# Single-residue edits to a minibinder against a vitamin K epoxide reductase domain protein

The target was a vitamin K epoxide reductase domain-containing protein from Cytophagales.

Target sequence: MKQERTAIDKIREDTSEVVRYRREIAALATLGLIDFSLISLFQLGYIRKLPDVPGRVFDTQQVNSSKEAVLFGLPDGVVSLGAYTATIGLAAAATRFKRPSQVLDVAMGAVLLGQAAGAAQYLFNMAAVQKKACIYCIAGAAINFAALKPLRRLLKRRD

Starting binder sequence: SPVTTDRITIKAVEISLFIHFLNIKKQGPSKLAYFLIIFNIIALYFFVQDLEDDADDEAADEEKKKKNN

Here is the predicted structure of the unmutated complex.
């Protein structure tokens, strides 16, 4: 009786932790939405200027108006909004079906890995090609890399 | 507060949806642009549904706790 109750409690605790990790990922994706909403408004021309950090290296407007800031024929800020929304939607859908949904969590993981790879690419472009830094892009890269930790913990608890 | 974080997420997804409409206005319609709008609406729906389900579960748990006390 003690052992059966403890096993049930353990199952409930593991489910709660999986939901918590999805919520952490969604919170990071929310920060990404805020960050790249500003970038997207600049790229679409609705904001003439982005606040920037003082310094010769920082030129957020040059980085985000460059040739490298276009992806699939759209401004990369707009594409990034889609990726962050996809992350939030997959996390919510995986939680809604109440059974652990391995497919949805793996799909979210693929989006997060693609976001991290994209962040590595645009960090490289800032360093090697544009030779200027964008504080919003650096914040986005930090968000994308930070999301990999709860993703790893989420996938580990599923198996 | 979990309620404050959830309201921020809803607002951020709504702003993202608005920006996708602005993208279509500036660059014209495309299959990708419509897909992004549809996906935003679906993500918002699932997120709101999860919040409602969590609220119902918390109310049920508190009723059980009060009964046992």
């Amino acid at each position: 009786m003690k052992q059966e109750r403890t096993a049930i409690d353990k199952i409930r605790e593991d489910t709660s932790e999986v939901v918590r990790y999805r919520r952490e990922i969604a919170a990071l994706a929310t920060l990404g939405l805020i960050d790249f909403s500003l970038i997207s408004l600049f790229q679409l021309g609705y904001i003439r200027k982005l606040p920037d950090v003082p310094g010769r290296v920082f030129d957020t407007q040059q980085v985000n108006s460059s040739k490298e800031a276009v992806l699939f024929g759209l401004p990369d800020g707009v594409v990034s909004l889609g990726a962050y929304t996809a992350t939030i939607g997959l996390a919510a859908a995986a939680t809604r079906f109440k059974r652990p949904s391995q497919v949805l969590d793996v799909a979210m993981g693929a989006v997060l890995l693609g976001q991290a790879a994209g962040a590595a690419q645009y960090l490289f472009n800032m360093a090697a090609v544009q030779k200027k830094a964008c504080i919003y892009c650096i914040a986005g890269a930090a968000i994308n890399f930070a999301a990999l930790k709860p993703l790893r913990r989420l996938l580990k608890r599923r198996d | 507060s979990p309620v404050t974080t959830d309201r921020i997420t809803i607002k951020a997804v709504e702003i993202s949806l608005f920006i996708h409409f602005l993208n279509i206005k500036k660059q014209g319609p495309s299959k990708l642009a419509y897909f992004l709008i549809i996906f935003n609406i679906i993500a918002l729906y699932f997120f709101v549904q999860d919040l409602e389900d969590d609220a119902d579960d918390e109310a049920a748990d508190e009723e059980k706790k009060k009964k046992n006390n």

All structures and effects described here were computed, and none was measured experimentally.

## D to G at position 50

Replacing D with G at position 50, in the binder's second helix, was predicted to be neutral. D50 had rested against target A92 and T95, whereas glycine only grazed R96, and binder F46 lost its contact with R96. The aspartate therefore seemed to offer little net benefit. The starting design remained the parent sequence, the running best on which each trial was built.

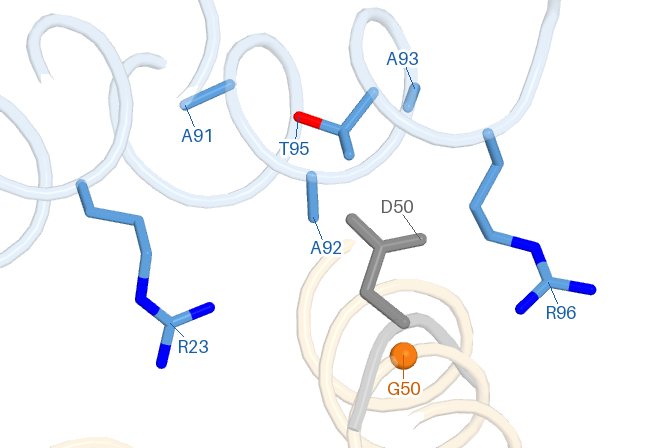
D to G at binder position 50 near target A92, T95 and R96, with the old side chain in gray, the new one in orange and target residues in blue. Dashes in these pictures mark polar contacts in a single prediction; the text counts only contacts that most of the models share.

## Q to L at position 27

Q to L at position 27, in the first helix, came out level with the parent sequence and was not kept. The glutamine had skimmed the target loop at G73, L74 and P75. Leucine made fuller contact with L44 and P75, but this brought no predicted advantage.

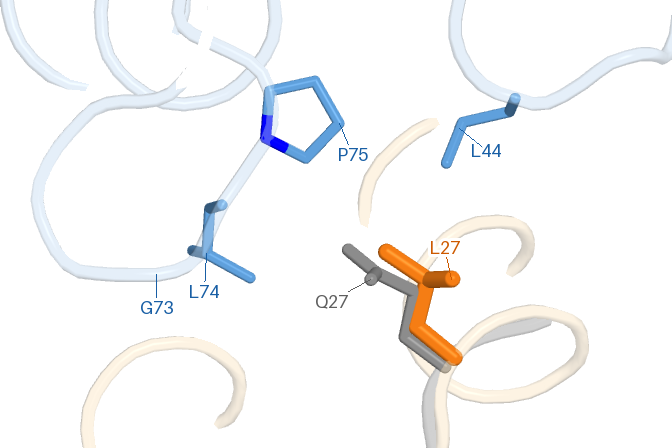
Q to L at binder position 27, with target L44, G73, L74 and P75.

## N to V at position 23

The variant with N to V at position 23 came out behind in the prediction. Both side chains reached from the first helix to target L44 and V78. Binder S16 gained a hydrogen bond to target T85 and binder H20 a contact with L81, while binder K26 lost L44. The cost may have reflected the loss of polarity or the poor fit of a β-branched residue in a helix.

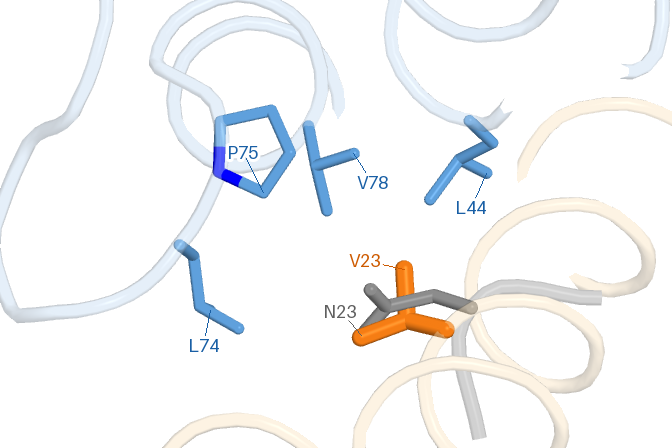
N to V at binder position 23, with target L44 and V78.

## K to F at position 26

K to F at position 26 was predicted to be deleterious. The first-helix lysine had lain against target L44 and Y46. With phenylalanine, no reliable binding arrangement could be modelled, so there were no new contacts to explain the result.

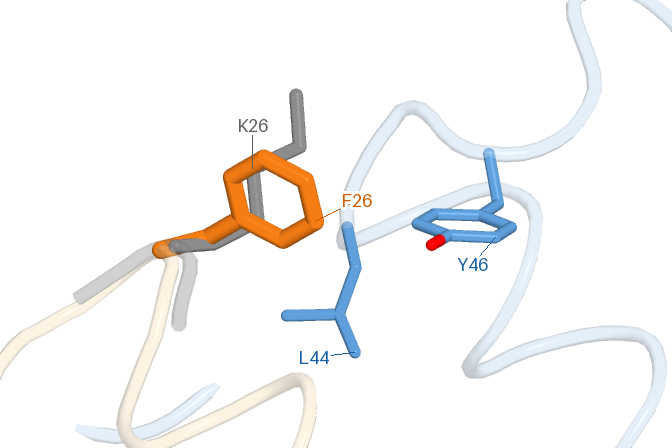
K to F at binder position 26, with target L44 and Y46.

## F to A at position 47

With F to A at position 47, the design came out far ahead in the prediction. The ring had extended from the second helix to target I88 and A92. Alanine made no stable target contact, and binder D50 also loosened its contact with A92. A gain despite these losses suggested that the ring had been too bulky for the helices to settle together. The edit was carried forward.

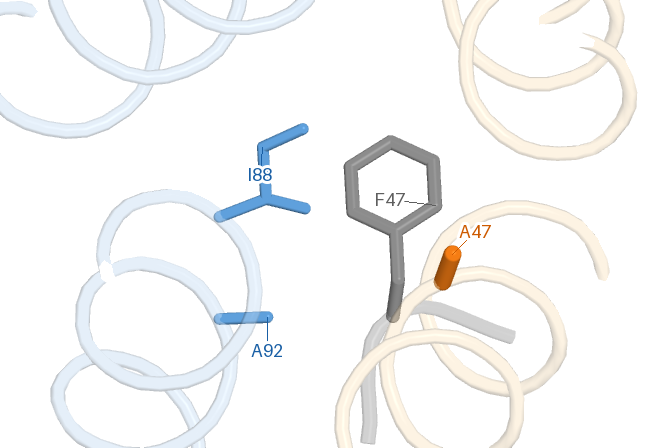
F to A at binder position 47, with target I88 and A92.

## D to Q at position 50

D to Q at position 50 was predicted to be beneficial and joined the parent sequence. The aspartate had by now only brushed target R23 and A92, while glutamine sat against A92. Binder D6 gained a salt bridge with target R23 and binder V13 a contact with I88, although binder F46 lost A92. A longer, uncharged side chain probably suited the nonpolar surface at A92 better.

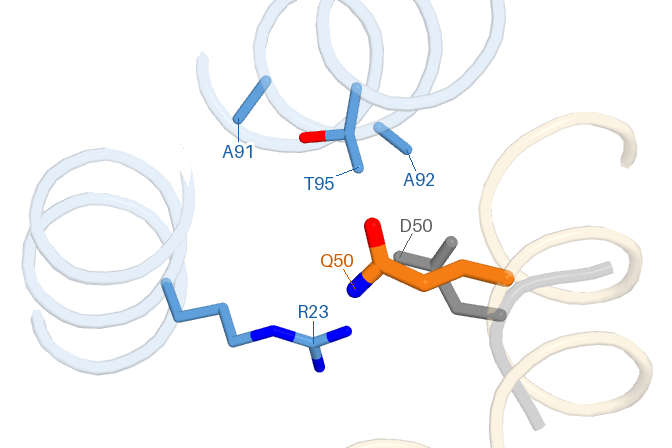
D to Q at binder position 50, with target R23, A92 and T95.

## F to V at position 46

The prediction was essentially unchanged by F to V at position 46, and the phenylalanine stayed. From the second helix, the ring had covered target A93, R96 and F97, whereas valine met A92 and A93. An aromatic side chain was apparently dispensable here.

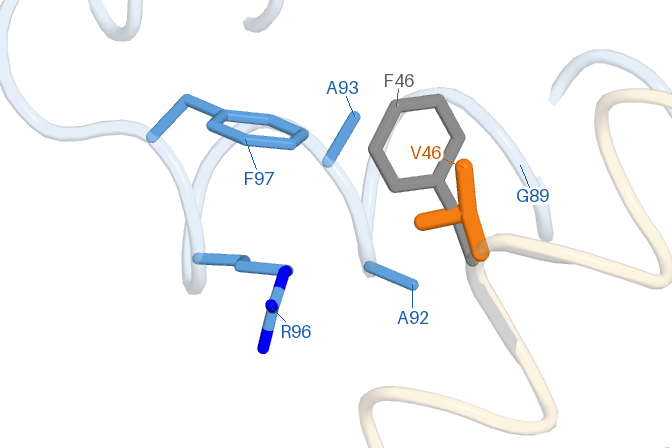
F to V at binder position 46, with target A92, A93, R96 and F97.

## A to E at position 59

A to E at position 59 was predicted to be neutral and was not retained. Neither residue at this site late in the second helix made lasting contact with the target, consistent with a position outside the interface.

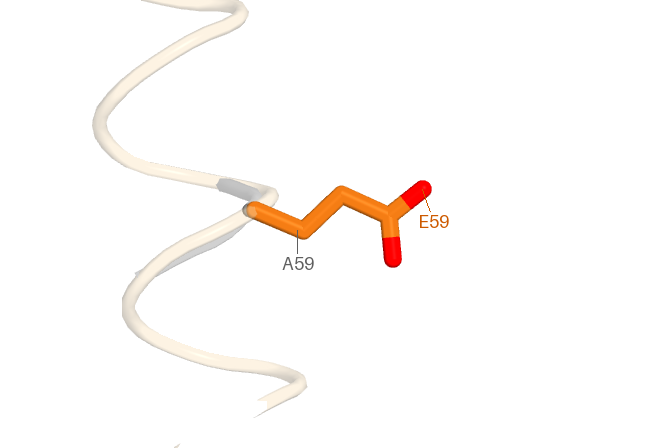
A to E at binder position 59, with no target residue near enough to be drawn.

## I to L at position 15

The trial of I to L at position 15 finished about even with the parent sequence, which was left as it was. Leucine turned a glancing contact between the first helix and target S37 into a closer one. A small polar serine probably had little to offer either hydrophobic isomer.

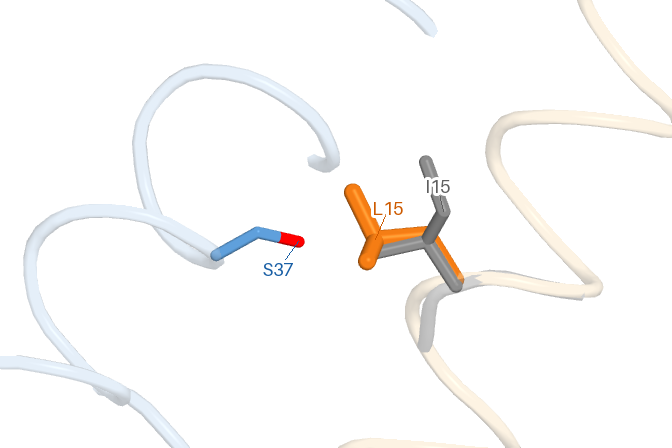
I to L at binder position 15, with target S37.

## F to I at position 39

F to I at position 39 came out ahead in the prediction and was carried forward. Both residues lay against target A86, and binder L32, also in the second helix, gained a contact with target loop residue F72. The smaller side chain may have let this helix sit closer while preserving the hydrophobic contact.

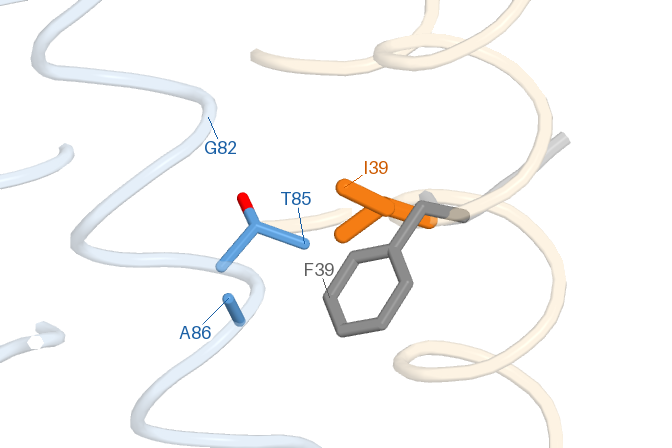
F to I at binder position 39, with target G82, T85 and A86.

## V to L at position 13

A neutral effect was predicted for V to L at position 13, in the first helix. Valine had contacted target I88, and leucine added L33 and T85. Binder I39 also reached T85, but binder H20 lost V78 and binder N40 lost its hydrogen bond to T85. The gains and losses may have cancelled, and valine was kept.

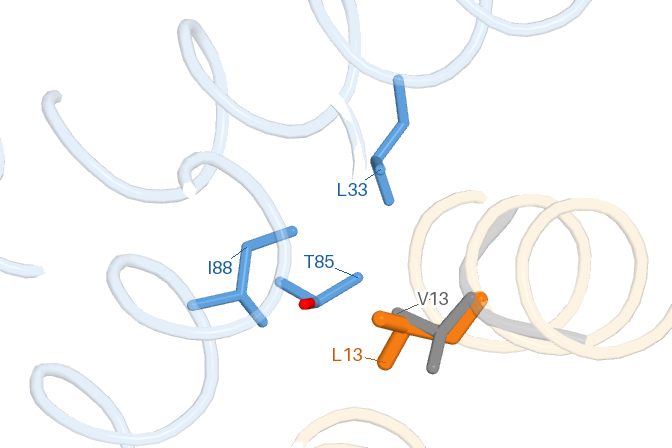
V to L at binder position 13, with target L33, T85 and I88.

## K to L at position 25

K to L at position 25 made no appreciable difference to the prediction and was set aside. Both residues at this first-helix site only grazed target Y46. A backbone hydrogen bond appeared between binder L22 and Y46, and binder I39 met target T85, without evident benefit.

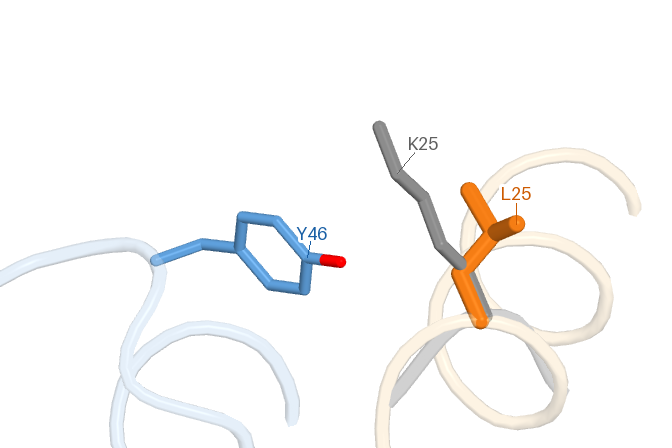
K to L at binder position 25, with target Y46.

## H to I at position 20

Changing H to I at position 20 was predicted to be neutral, so histidine remained. It had rested on target V78 from the first helix, and isoleucine scarcely reached that residue. New contacts from binder L36 to V78 and from binder I39 to T85 may have compensated.

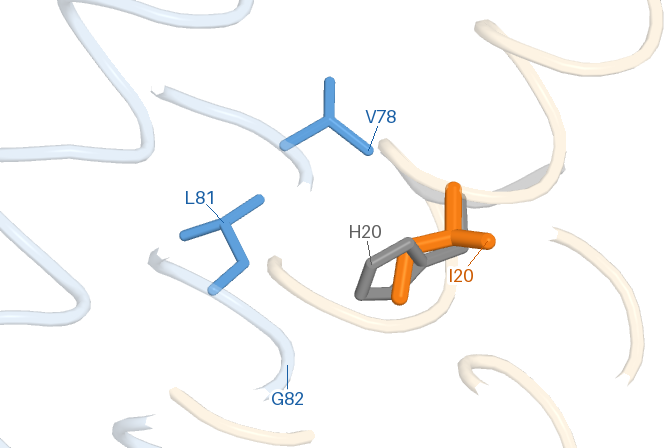
H to I at binder position 20, with target V78, L81 and G82.

## N to D at position 23

N to D at position 23 came out level in the prediction and was not adopted. Aspartate, similar in shape to asparagine, preserved the contacts with target L44 and V78. Binder K26 lost L44 just as it had with valine at position 23, so that loss alone was unlikely to explain the valine result.

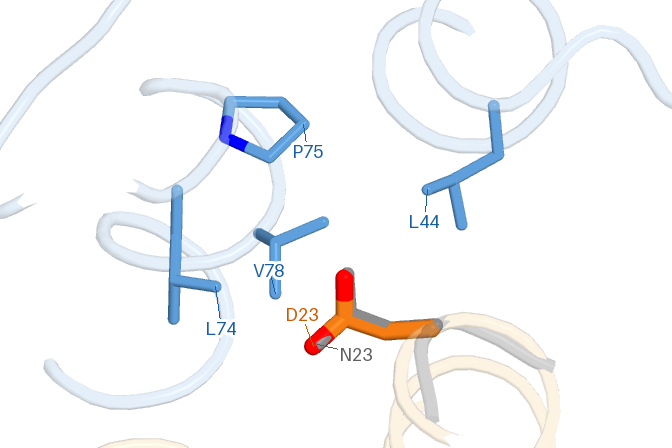
N to D at binder position 23, with target L44 and V78.

## N to I at position 23

The prediction placed N to I at position 23 behind the parent sequence. Isoleucine kept target V78 but lost L44. Binder H20 gained a contact with target L81 and a hydrogen bond to the V78 backbone, and binder Q27 bonded to the G73 backbone, yet these did not offset the cost. Together, the variants at this site suggested a preference for a short polar side chain over a β-branched hydrophobic one.

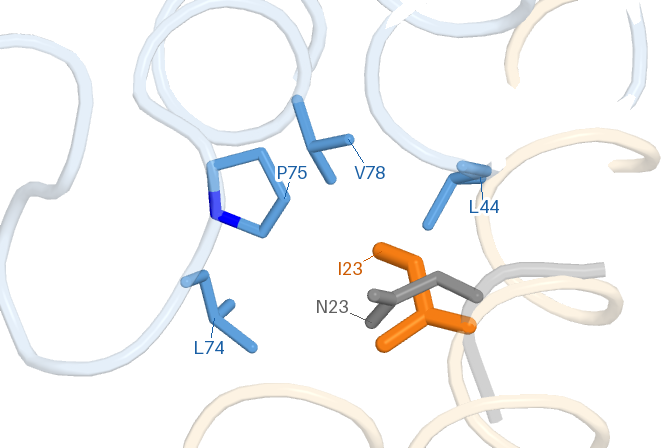
N to I at binder position 23, with target L44, P75 and V78.

## A to L at position 43

A to L at position 43 was predicted to be strongly deleterious. The second-helix alanine had fitted against target T85. Leucine spread over T85, A86 and G89, but binder I39 lost A86 and binder F46 lost R96. Losses one turn away on each side suggested that the larger residue wedged the helices apart.

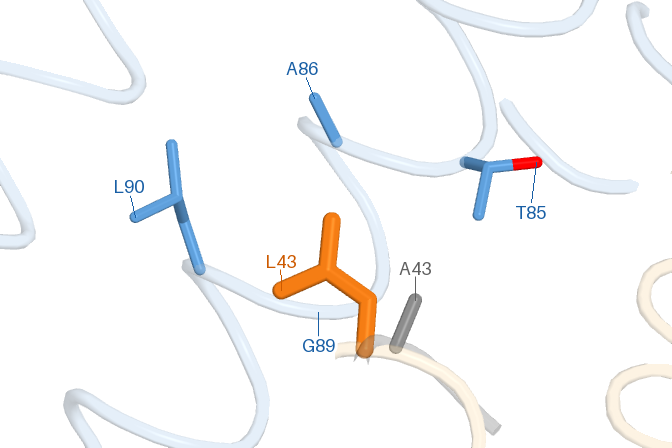
A to L at binder position 43, with target T85, A86 and G89.

## Q to K at position 49

Q to K at position 49 was neutral in the prediction and was not kept. Both residues lay along target R96 from the second helix. Lysine brought two positive charges close together, and binder N40 lost its hydrogen bond to target T85. The contacts did not explain why no penalty followed.

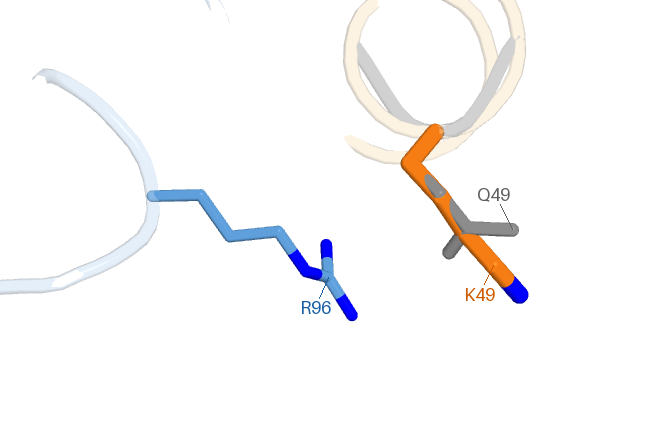
Q to K at binder position 49, with target R96.

## L to K at position 36

With L to K at position 36, the design came out far behind in the prediction. The second-helix leucine had lightly touched target L74, V78 and G82. Lysine brushed L74, V78 and V79, and binder L32 lost target F72. The contact changes were modest, so the likelier cause was a charge placed in nonpolar surroundings.

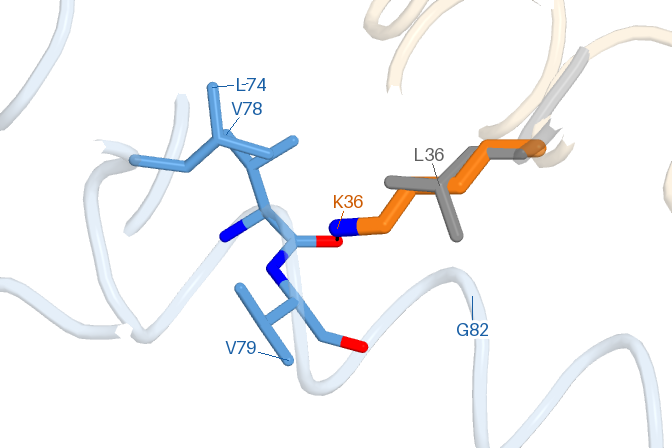
L to K at binder position 36, with target L74, V78, V79 and G82.

## Final design and target preferences

The best design combined F to A at position 47, D to Q at position 50 and F to I at position 39. It came out far ahead of the starting design in the prediction, with a confidently modelled interface.

Final binder sequence: SPVTTDRITIKAVEISLFIHFLNIKKQGPSKLAYFLIIINIIALYFAVQQLEDDADDEAADEEKKKKNN

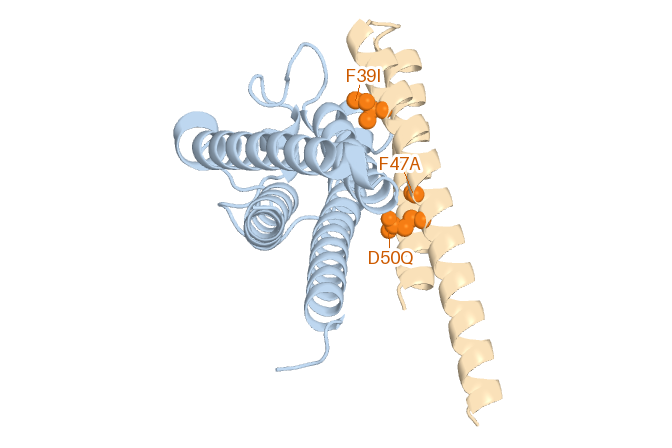
The final complex, with the target in pale blue, the binder in pale orange and the side chains that differ from the start as orange spheres.

The modelled interface was largely hydrophobic. In the binder's first helix, A12 met target L33, V13 met I88, I19 met S37, L41 and L81, and H20, L22, N23 and K26 together covered target L44, Y46 and V78. In the second helix, L32 met target F72 and L74, while I39, A43, F46 and Q50 followed the target from T85 to F97. Binder T9 formed a hydrogen bond to target T30, as did binder S16 and N40 to T85. Salt bridges joined binder D6 and D54 to target R23, and binder D53 to R96. Many of these positions were never edited, so their roles rested on the model alone.

The predictions favored a low-profile second helix, with alanine at positions 43 and 47, isoleucine over phenylalanine at 39, nonpolar leucine at 36 and glutamine at 50. In the first helix they favored asparagine or aspartate at 23 and lysine over phenylalanine at 26. They disfavored bulk at 43 or 47, a positive charge at 36 and β-branched hydrophobic residues at 23. Extra contacts at 13, 15 and 27 brought no predicted gain, suggesting that fit to this target mattered more than the amount of contact.